The surface considered here poses a mixed chemical problem. Aromatic and aliphatic side chains (Phe22, Phe65, Trp140, Trp142) lie among acidic residues (Glu19, Asp20, Asp30, Asp66) and basic ones (Arg67, Lys136, Lys139, Arg192). A binder must therefore bury greasy surface while placing each charge opposite a suitable partner. The target is a zinc finger CGNR domain-containing protein from Alphaproteobacteria, and the sequence shown may be only one of its domains. Structures and changes in binding alike are computed here; none is measured.

Target sequence: MTETHMPDDASKSLHIWGEDDFIGGAVALDFVNSAPLRRKAEQAEDRLDGYMELMRWSVAAGSLFDREVDALRDMAQDNAEEVGQIMEQARLLRKGIKAIISACAQGHAPDPDSIAVVNVWHMEAQAAQTLVWGDKGPKWCWKEGASLARPLWPVAQSVMDLIFQADHDRLRTCGNDRCHWLFLDSSKAGRRRWCSMHSCGNRAKAARYHRRCKSKQAEAG

The starting binder is a helical miniprotein of 94 residues.

Starting binder: MLDDLTDEEKEQLLRVLKYRYRNFKRNGGDKSILAYQISQTINNFGPSAFGNLSDEELEEFISSFRRLDPDDPDQKAVQQLIIKLLEEILKRRR

A model of the two together, with the target as the first chain:
């Protein structure tokens, strides 16, 4: 039996969600960053292509336990229309989160439509919490096996945590004009410009070096 | 709270925390912001109010996290570094 538990379209190359996908610093930011990159917009596909891919992303992001996947897969197979609705809602939530967090980063009030989308998902996530009395006392747990919306509840919680708890002065849009990923700047100086020095930062350094070389050639010539 | 997680669930948590830690290291990070990100990550696995972890709750997390024995040498190295960071946060609170 494969680790994916569900055969997907075998003609497509599956994206493997790994370290470079989770650099936003919060699961809500990582969710926004799962959208197609503008750098390659004419060839970019939404990597969250179907409910199985949403679950794979959620397991890698730490918002869904691996043990929950089989039950959700079985529920999804029985409820194709609801799956379609959940995937559409996930894309709307992703867009709403991007808009509201971008406004926070700029010190602006978010637009009402983005607030409305986030409020709907906040209410869904709140309703999804259940009291469990463990050996060491009470705790809140996500309801399990109850809804295909399960992967999105921690994302909704994360966006509210960012709005109310994060230092908005450290919310950043990547300085690479072709990236625009959102991230929480965890650096000591608080002046991080790129989502990843590994990729976007090195690309900016290379472009700066080439401009410097072109300027020297122009002056010599 | 973390004592309710299976070893498999703790290993999954470790993989996500590894992502947060490596990003922190690459960017010359601020330990207080890393602590915030660790608390948020824990909350993703269960919606309790981990944002205000008590010293006892954080000590329990460190103990439970230390008992993990990941096969991946990179995860093992990250586990040790995260434990050290969390212990430094506790020391500073006192």
């Amino acid at each position: 039996m494969t680790e994916t538990h569900m055969p997907d379209d075998a003609s497509k190359s599956l994206h493997i969600w790994g370290e470079d996908d989770f650099i936003g610093g919060a699961v809500a930011l990582d969710f926004v960053n799962s959208a197609p990159l503008r750098r390659k917009a004419e060839q970019a596909e939404d990597r969250l292509d179907g409910y199985m891919e949403l679950m794979r992303w959620s397991v890698a992001a730490g918002s869904l336990f691996d043990r929950e996947v089989d039950a959700l897969r079985d529920m999804a197979q029985d409820n194709a229309e609801e799956v379609g609705q959940i995937m559409e809602q996930a894309r709307l939530l992703r867009k709403g989160i991007k808009a509201i967090i971008s406004a926070c980063a700029q010190g602006h009030a978010p637009d009402p439509d983005s607030i409305a989308v986030v409020n709907v998902w906040h209410m869904e996530a709140q309703a999804a919490q259940t009291l469990v009395w463990g050996d060491k006392g009470p705790k809140w747990c996500w309801k399990e096996g109850a809804s295909l919306a399960r992967p999105l509840w921690p994302v909704a919680q994360s966006v509210m945590d960012l709005i109310f708890q994060a230092d908005h002065d450290r919310l950043r849009t990547c300085g690479n004009d072709r990236c625009h990923w959102l991230f929480l700047d965890s650096s000591k100086a608080g002046r991080r410009r790129w989502c990843s020095m590994h990729s976007c930062g090195n690309r900016a350094k290379a472009a700066r070096y080439h401009r410097r070389c072109k300027s020297k050639q122009a002056e010599a010539g | 709270m973390l004592d309710d997680l299976t070893d498999e669930e703790k290993e999954q948590l470790l993989r996500v925390l590894k992502y947060r830690y490596r990003n922190f290291k690459r960017n010359g990070g601020d330990k207080s912001i890393l602590a915030y990100q660790i608390s948020q990550t824990i909350n993703n696995f269960g919606p309790s109010a981990f944002g205000n972890l008590s010293d006892e709750e954080l000590e329990e997390f460190i103990s439970s996290f230390r008992r993990l024995d990941p096969d991946d040498p990179d995860q093992k190295a990250v586990q040790q570094l995260i434990i050290k960071l969390l212990e430094e946060i506790l020391k500073r609170r006192r």

Helix 1 of the binder runs past target residues Phe65, Arg67, Glu19 and Arg192. Helix 2 lies near Gly25, Asp161 and Phe65, and helix 3 approaches Lys136. Each mutant below is built on the parent, the best design so far, and replaces it only if its predicted binding is better.

Mutant 1: E9D

Glu9, in helix 1 of the binder, lies against target Phe65 and Arg67 and forms a salt bridge with Arg67. The mutation shortens the side chain but keeps its negative charge.

The interaction made by the E9D variant is predicted to gain strength over the parent, so Asp9 is carried forward. Asp9 keeps both neighbors and the salt bridge. The shorter acid may simply fit better here, although the contacts at this position do not show a difference.

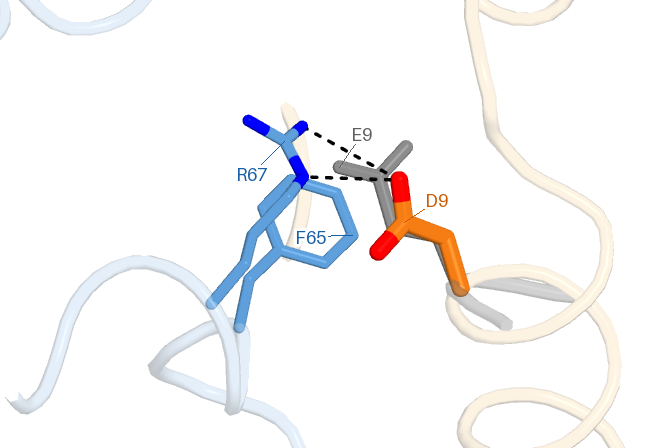
Close-up of E9D with target residues Phe65 and Arg67; the old side chain is gray, the new one orange and the target's residues blue. Dashes in these pictures mark polar contacts in a single prediction; some don't hold up in repeat predictions, and the text doesn't count them.

Mutant 2: G29W and D30S

Both residues belong to the loop after helix 1. Gly29 only grazes target Ser186, Ser187 and Lys188, while Asp30 hydrogen-bonds to Ser186 from backbone to backbone.

Together, G29W and D30S are expected to leave the complex with the target about unchanged, and the parent stays. Trp29 now rests on Ser186 and hydrogen-bonds to it, and Ser30 retains the backbone pairing. That pairing does not depend on the side chain, which probably helps position 30 tolerate the change.

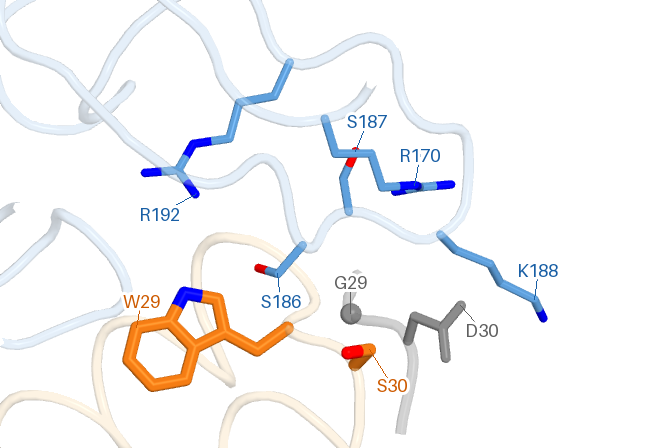
Close-up of G29W and D30S with target residues Arg170, Ser186, Ser187, Lys188 and Arg192.

Mutant 3: N27R

Asn27, near the end of helix 1, contacts target Arg192 and hydrogen-bonds to it. The mutation replaces a neutral side chain with a long, positively charged one.

Should N27R be made, recognition of the target is predicted to deteriorate, and Asn27 is retained. Arg27 reaches the backbone of Ile23 but still lies beside Arg192. Two positive charges now sit close together, and their repulsion is a likely cost.

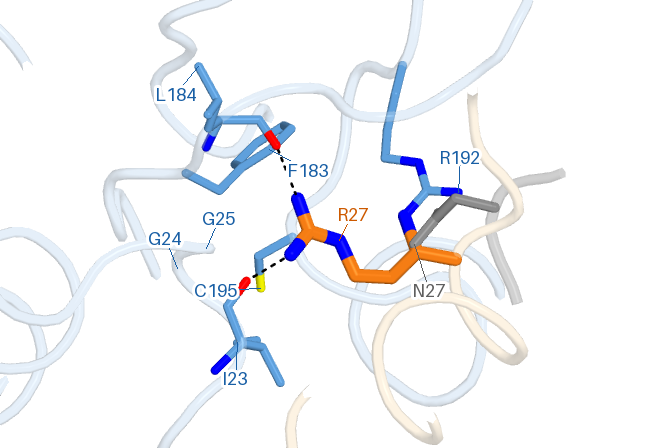
Close-up of N27R with target residues Ile23, Gly24, Gly25, Phe183, Leu184, Arg192 and Cys195.

Mutant 4: Q12R

Gln12 sits in the middle of helix 1. Its side chain hydrogen-bonds to the backbone of target Val59, Leu64 and Asp66, and it also rests against Phe65.

Adding Q12R to the binder should make binding much weaker by prediction, and the parent stays. The model does not place this mutant reliably on the target, so its new contacts cannot be read. A plausible reason is that a larger, charged side chain does not fit where the neutral glutamine did.

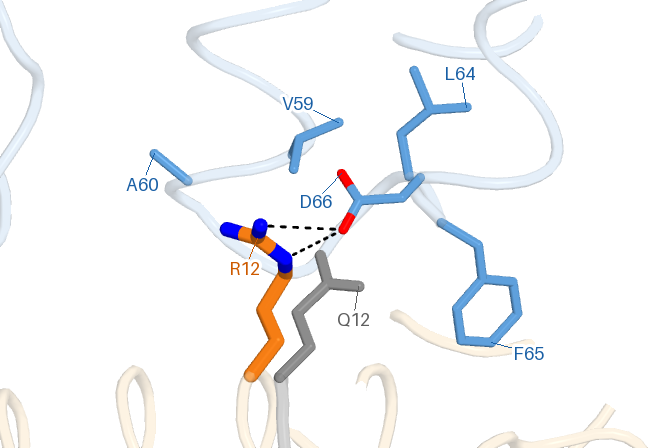
Close-up of Q12R with target residues Val59, Ala60, Leu64, Phe65 and Asp66.

Mutant 5: G46T

Gly46 lies in the loop after helix 2 and comes only marginally near target Trp142. The mutation adds a small side chain with a methyl and a hydroxyl group.

The interaction made by the G46T variant is predicted to gain strength over the parent, and Thr46 is carried forward. The new side chain makes only a slight approach to Phe65. The local contacts therefore do not explain the gain.

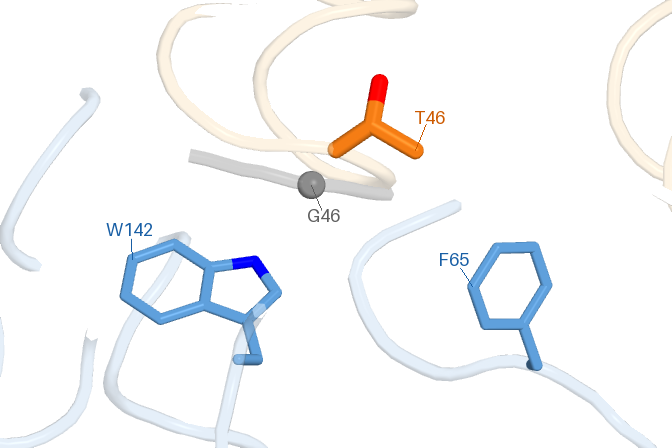
Close-up of G46T with target residues Phe65 and Trp142.

Mutant 6: Y19N

Tyr19, in helix 1, spreads its aromatic ring over target Gly18, Glu19 and Phe22. Asparagine is smaller and more polar.

Y19N is expected to weaken the complex with the target, and Tyr19 is kept. Asn19 touches Glu19 alone, so the contacts with Gly18 and Phe22 disappear. The loss of aromatic surface is the likely reason.

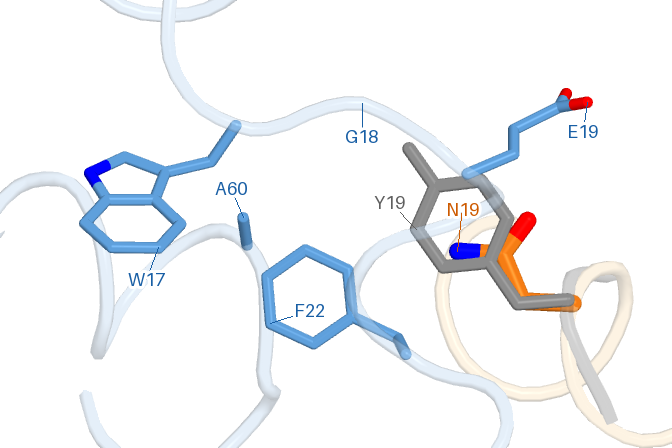
Close-up of Y19N with target residues Trp17, Gly18, Glu19, Phe22 and Ala60.

Mutant 7: R20W and I33V

Arg20, in helix 1, forms a salt bridge with target Asp30, hydrogen-bonds to the backbone of Phe22 and lies along Gly25 and Ala26. Ile33, in helix 2, covers parts of Arg170 and Ser186.

Should R20W and I33V be made together, recognition of the target is predicted to deteriorate sharply, and the parent stays. Trp20 keeps only Gly25, and Val33 keeps only Ser186. Losing the positive charge opposite Asp30 may be costly, but this pair cannot apportion the damage between its two mutations.

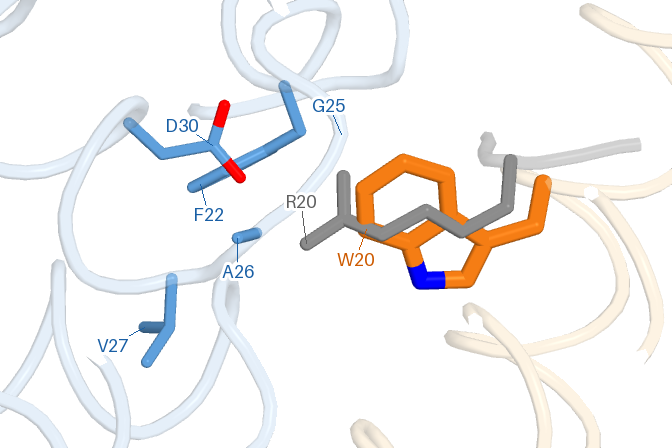
Close-up of R20W with target residues Phe22, Gly25, Ala26, Val27 and Asp30.

Mutant 8: Q37R

Gln37, in helix 2, lies against target Gly25 and hydrogen-bonds to its backbone. Arginine is longer and carries a positive charge.

Adding Q37R to the binder should make binding weaker by prediction, so Gln37 remains. Arg37 keeps the contacts with Gly25 and even adds a hydrogen bond to Ser186. Elsewhere, however, Arg20 leaves Gly25 and Ala26, and Ile33 leaves Arg170. The larger side chain perhaps disturbs its surroundings more than its extra bond repays.

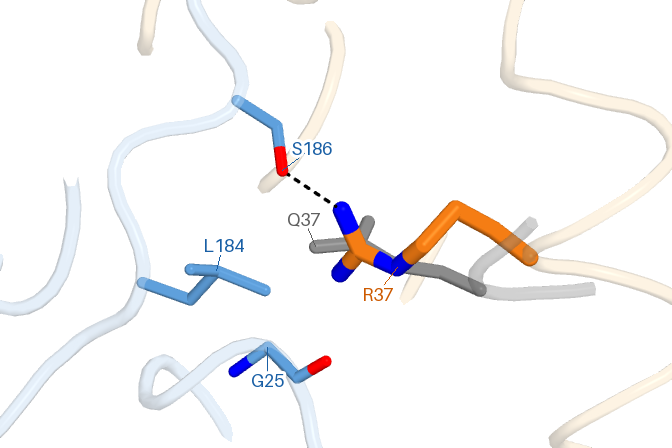
Close-up of Q37R with target residues Gly25, Leu184 and Ser186.

Mutant 9: Y19E and E57S

Tyr19 covers target Gly18, Glu19 and Phe22, as before. Glu57, in helix 3, lies against target Lys136. The first mutation introduces a negative charge and the second removes one.

The interaction made by the variant with Y19E and E57S is predicted to lose strength against the parent, which stays. Glu19 of the binder now meets only Glu19 of the target, and Ser57 hardly reaches Lys136. Paired like charges at one site and a lost opposite charge at the other could both contribute; the pair does not separate them.

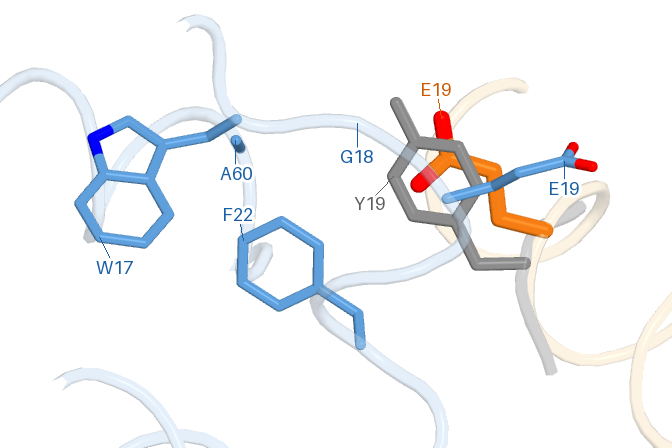
Close-up of Y19E with target residues Trp17, Gly18, Glu19, Phe22 and Ala60.

Mutant 10: D9Y

Asp9, inherited from the first mutant, touches target Phe65 and Arg67 and holds the salt bridge with Arg67. Tyrosine offers an aromatic ring instead of a charge.

D9Y is expected to weaken the complex with the target greatly, and Asp9 is kept. Tyr9 still meets Phe65 but no longer contacts Arg67. Aromatic surface apparently does not compensate for the missing negative charge.

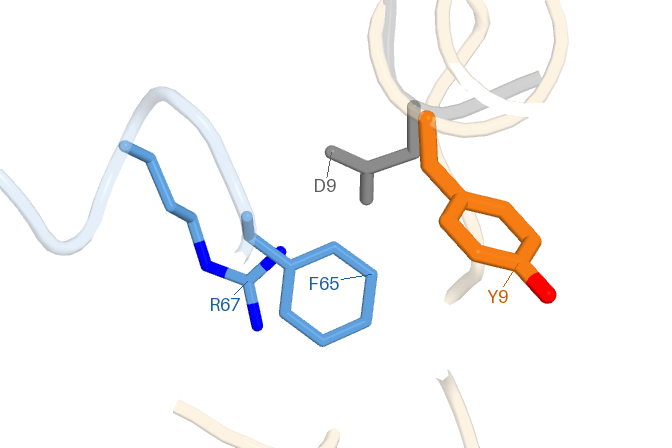
Close-up of D9Y with target residues Phe65 and Arg67.

Mutant 11: R20Q

Arg20 again provides the salt bridge with target Asp30, the hydrogen bond to the backbone of Phe22 and the contacts with Gly25 and Ala26. Glutamine remains polar but is shorter and neutral.

Should R20Q be made, recognition of the target is predicted to deteriorate, and Arg20 stays. Gln20 comes only slightly near Gly25. Polarity alone seems insufficient here, probably because Asp30 loses its positively charged partner.

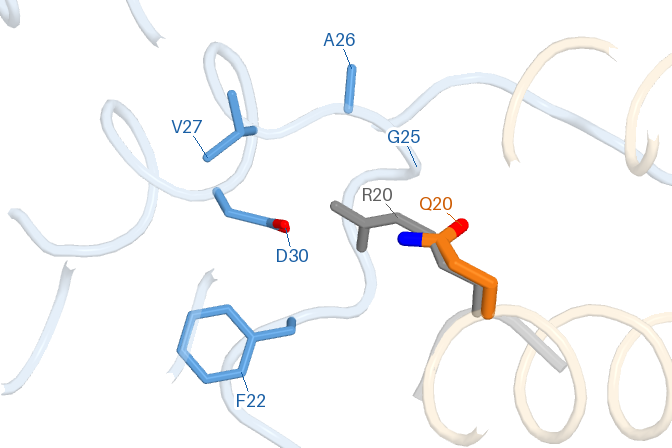
Close-up of R20Q with target residues Phe22, Gly25, Ala26, Val27 and Asp30.

Mutant 12: R22K and R26A

Both arginines lie in helix 1 and form salt bridges with target Glu19; Arg22 also rests against it. R22K preserves the positive charge, whereas R26A removes one.

Adding R22K and R26A to the binder should make binding about the same by prediction, and the parent stays. Lys22 keeps the contact and the salt bridge, while Ala26 has no lasting contact with the target. The charge retained at position 22 may be enough for Glu19.

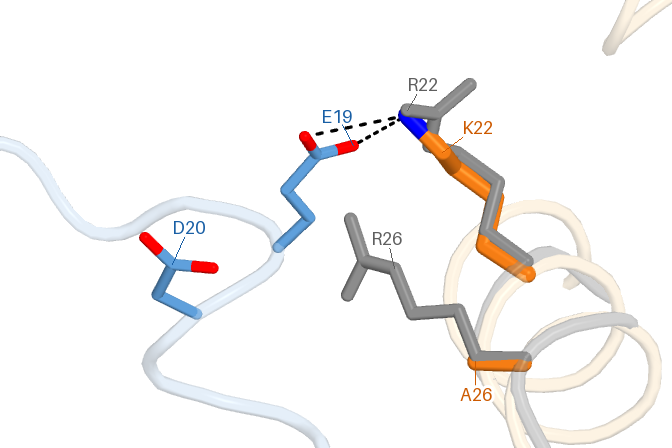
Close-up of R22K and R26A with target residues Glu19 and Asp20.

Mutant 13: N27Y

Asn27 still contacts target Arg192 and hydrogen-bonds to it. This mutation brings an aromatic side chain without a charge.

The interaction made by the N27Y variant is predicted to keep roughly the strength of the parent, which is retained. Tyr27 loses the hydrogen bond but lies against both Ser187 and Arg192. Neutral tyrosine avoids the repulsion expected of arginine, and its broader contact may offset the lost bond.

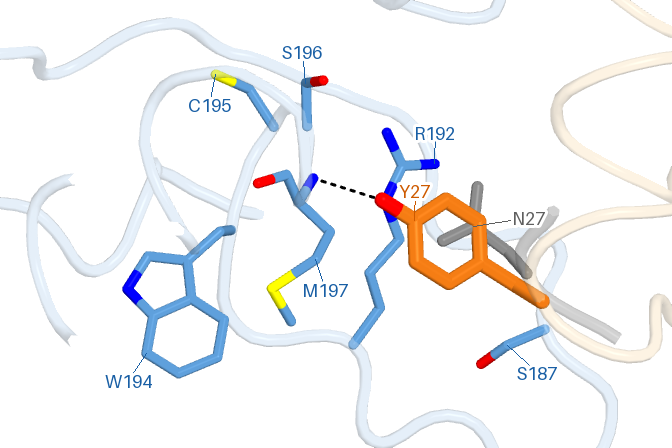
Close-up of N27Y with target residues Ser187, Arg192, Trp194, Cys195, Ser196 and Met197.

Mutant 14: Y19D and N23E

Tyr19 covers target Gly18, Glu19 and Phe22. Asn23, one turn further along helix 1, makes only light contact with Ile23, Arg192 and Cys195. Both mutations introduce negative charge.

Together, Y19D and N23E are expected to weaken the complex with the target greatly, and the parent stays. Asp19 sits near target Glu19, a like charge, and no longer covers Gly18 or Phe22; Glu23 rests on Ile23. Repulsion and lost aromatic surface at position 19 are likely contributors, but the share due to N23E is unknown.

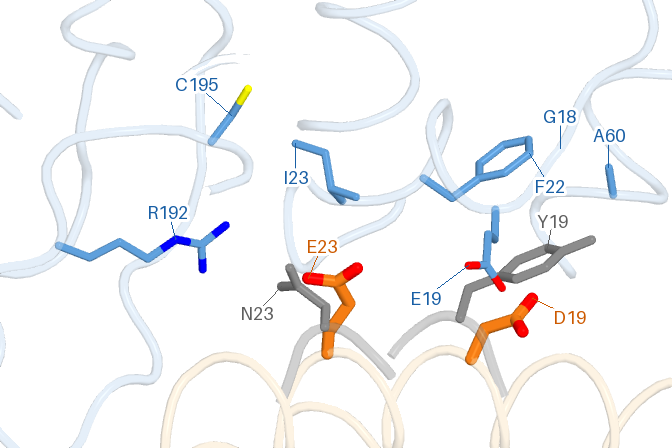
Close-up of Y19D and N23E with target residues Gly18, Glu19, Phe22, Ile23, Ala60, Arg192 and Cys195.

Mutant 15: D9N

Asp9 holds its salt bridge with target Arg67 beside Phe65. Asparagine has nearly the same size but no charge, which makes this a direct test of the charge.

Should D9N be made, recognition of the target is predicted to deteriorate sharply, and Asp9 remains. Asn9 keeps Phe65 but loses Arg67. Since size hardly changes, the missing negative charge is the likeliest reason.

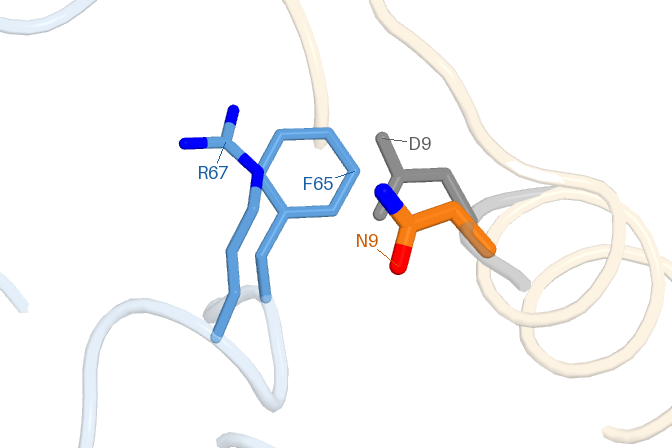
Close-up of D9N with target residues Phe65 and Arg67.

Mutant 16: N43S

Asn43, in helix 2, hydrogen-bonds to target Gln157 through its own backbone. The mutation shortens a polar side chain.

Adding N43S to the binder should make binding about the same by prediction, and the parent stays. Ser43 makes the same backbone hydrogen bond. Because the side chain does not supply this contact, its replacement plausibly matters little.

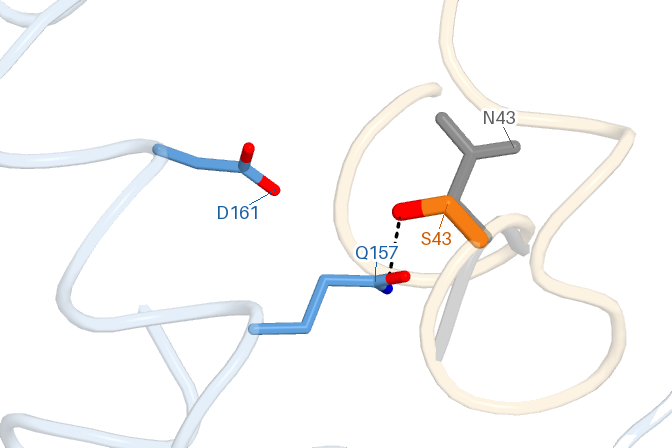
Close-up of N43S with target residues Gln157 and Asp161.

Mutant 17: L2R and E57Q

Leu2, near the start of the binder, has no lasting contact with the target. Glu57, in helix 3, lies against target Lys136. One mutation adds a positive charge and the other replaces an acid with its neutral amide.

The interaction made by the variant with L2R and E57Q is predicted to gain far more strength than any slight adjustment would suggest, and both mutations are carried forward. Arg2 only skirts Lys139. Gln57 touches Lys136 and Gly137 and hydrogen-bonds to the backbone of both. These new bonds are a plausible source of the gain, but neither mutation is tested alone.

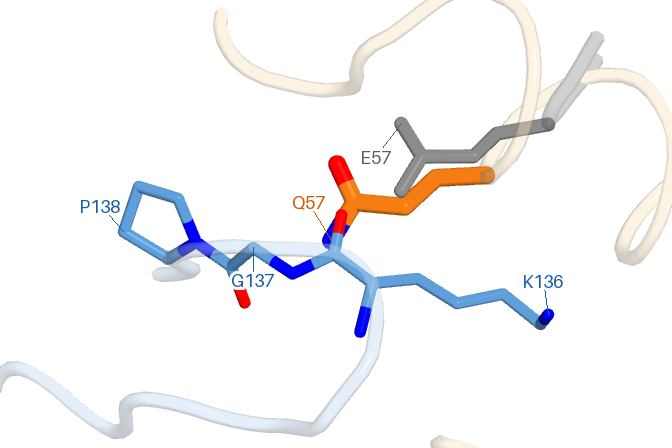
Close-up of E57Q with target residues Lys136, Gly137 and Pro138.

Mutant 18: R20W

In the new parent, Arg20 keeps its salt bridge with target Asp30 but now hydrogen-bonds to the backbone of Ala61. This mutant tests tryptophan at position 20 without a second mutation.

R20W is expected to weaken the complex with the target greatly, and Arg20 stays. Trp20 lies against Phe22, Gly25 and Ala26 and hydrogen-bonds to the backbone of Phe22, yet it has no salt bridge with Asp30. More surface contact evidently does not make up for the lost charge, the likely cause of the decline.

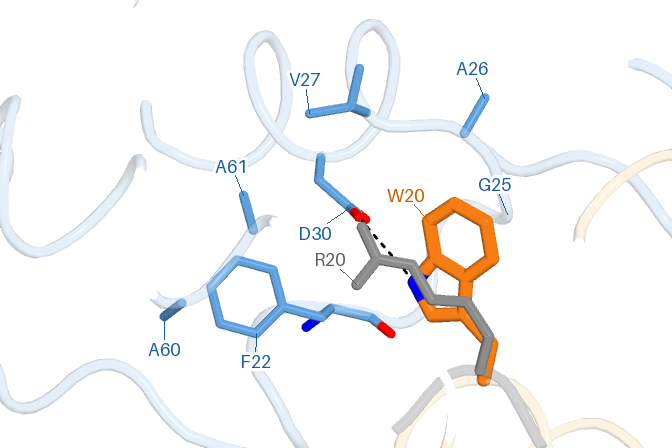
Close-up of R20W with target residues Phe22, Gly25, Ala26, Val27, Asp30, Ala60 and Ala61.

The final design

The best design is the parent of the last mutant. It carries L2R, E9D, G46T and E57Q, and its predicted binding is far better than that of the starting binder.

Final binder: MRDDLTDEDKEQLLRVLKYRYRNFKRNGGDKSILAYQISQTINNFTPSAFGNLSDEQLEEFISSFRRLDPDDPDQKAVQQLIIKLLEEILKRRR

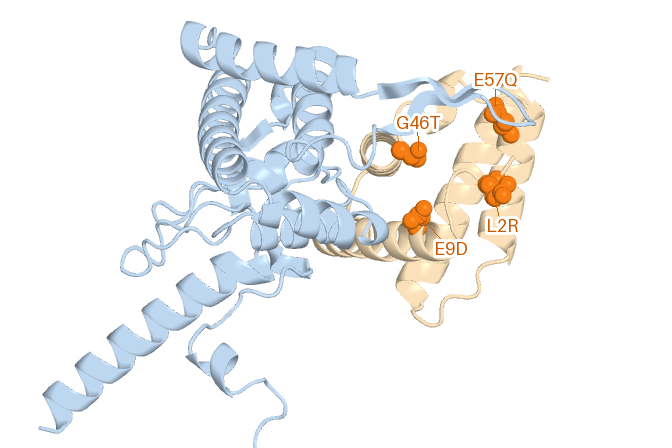
The whole final complex, with the target pale blue, the binder pale orange and the side chains that differ from the start shown as orange spheres.

What this target wants from a binder

The predictions favor a helix 1 whose charges match their partners. Position 9 needs a negative charge facing target Arg67: aspartate is preferred to glutamate, and neutral asparagine and tyrosine both fare far worse. Position 20 needs arginine facing target Asp30, since glutamine and tryptophan both lose strength. Position 19 favors tyrosine over Gly18, Glu19 and Phe22. Asparagine is worse there, and the acidic replacements also fail, though only in pairs.

Neutral, polar side chains suit other positions. Glutamine is favored over arginine at positions 12 and 37. At position 27, asparagine and tyrosine are about equal, whereas arginine faces target Arg192 and is disfavored. In helix 3, Gln57 is promising near Lys136 and Gly137, but its benefit is seen only together with L2R. Threonine is favored over glycine at position 46, for reasons the contacts leave open.

Some positions leave room for change: serine serves at position 43, and the paired mutations at 22 and 26, and at 29 and 30, are tolerated. Overall, the predictions advise against trading a matched charge for aromatic bulk, placing like charges together, or adding a long arginine where a neutral side chain already fits.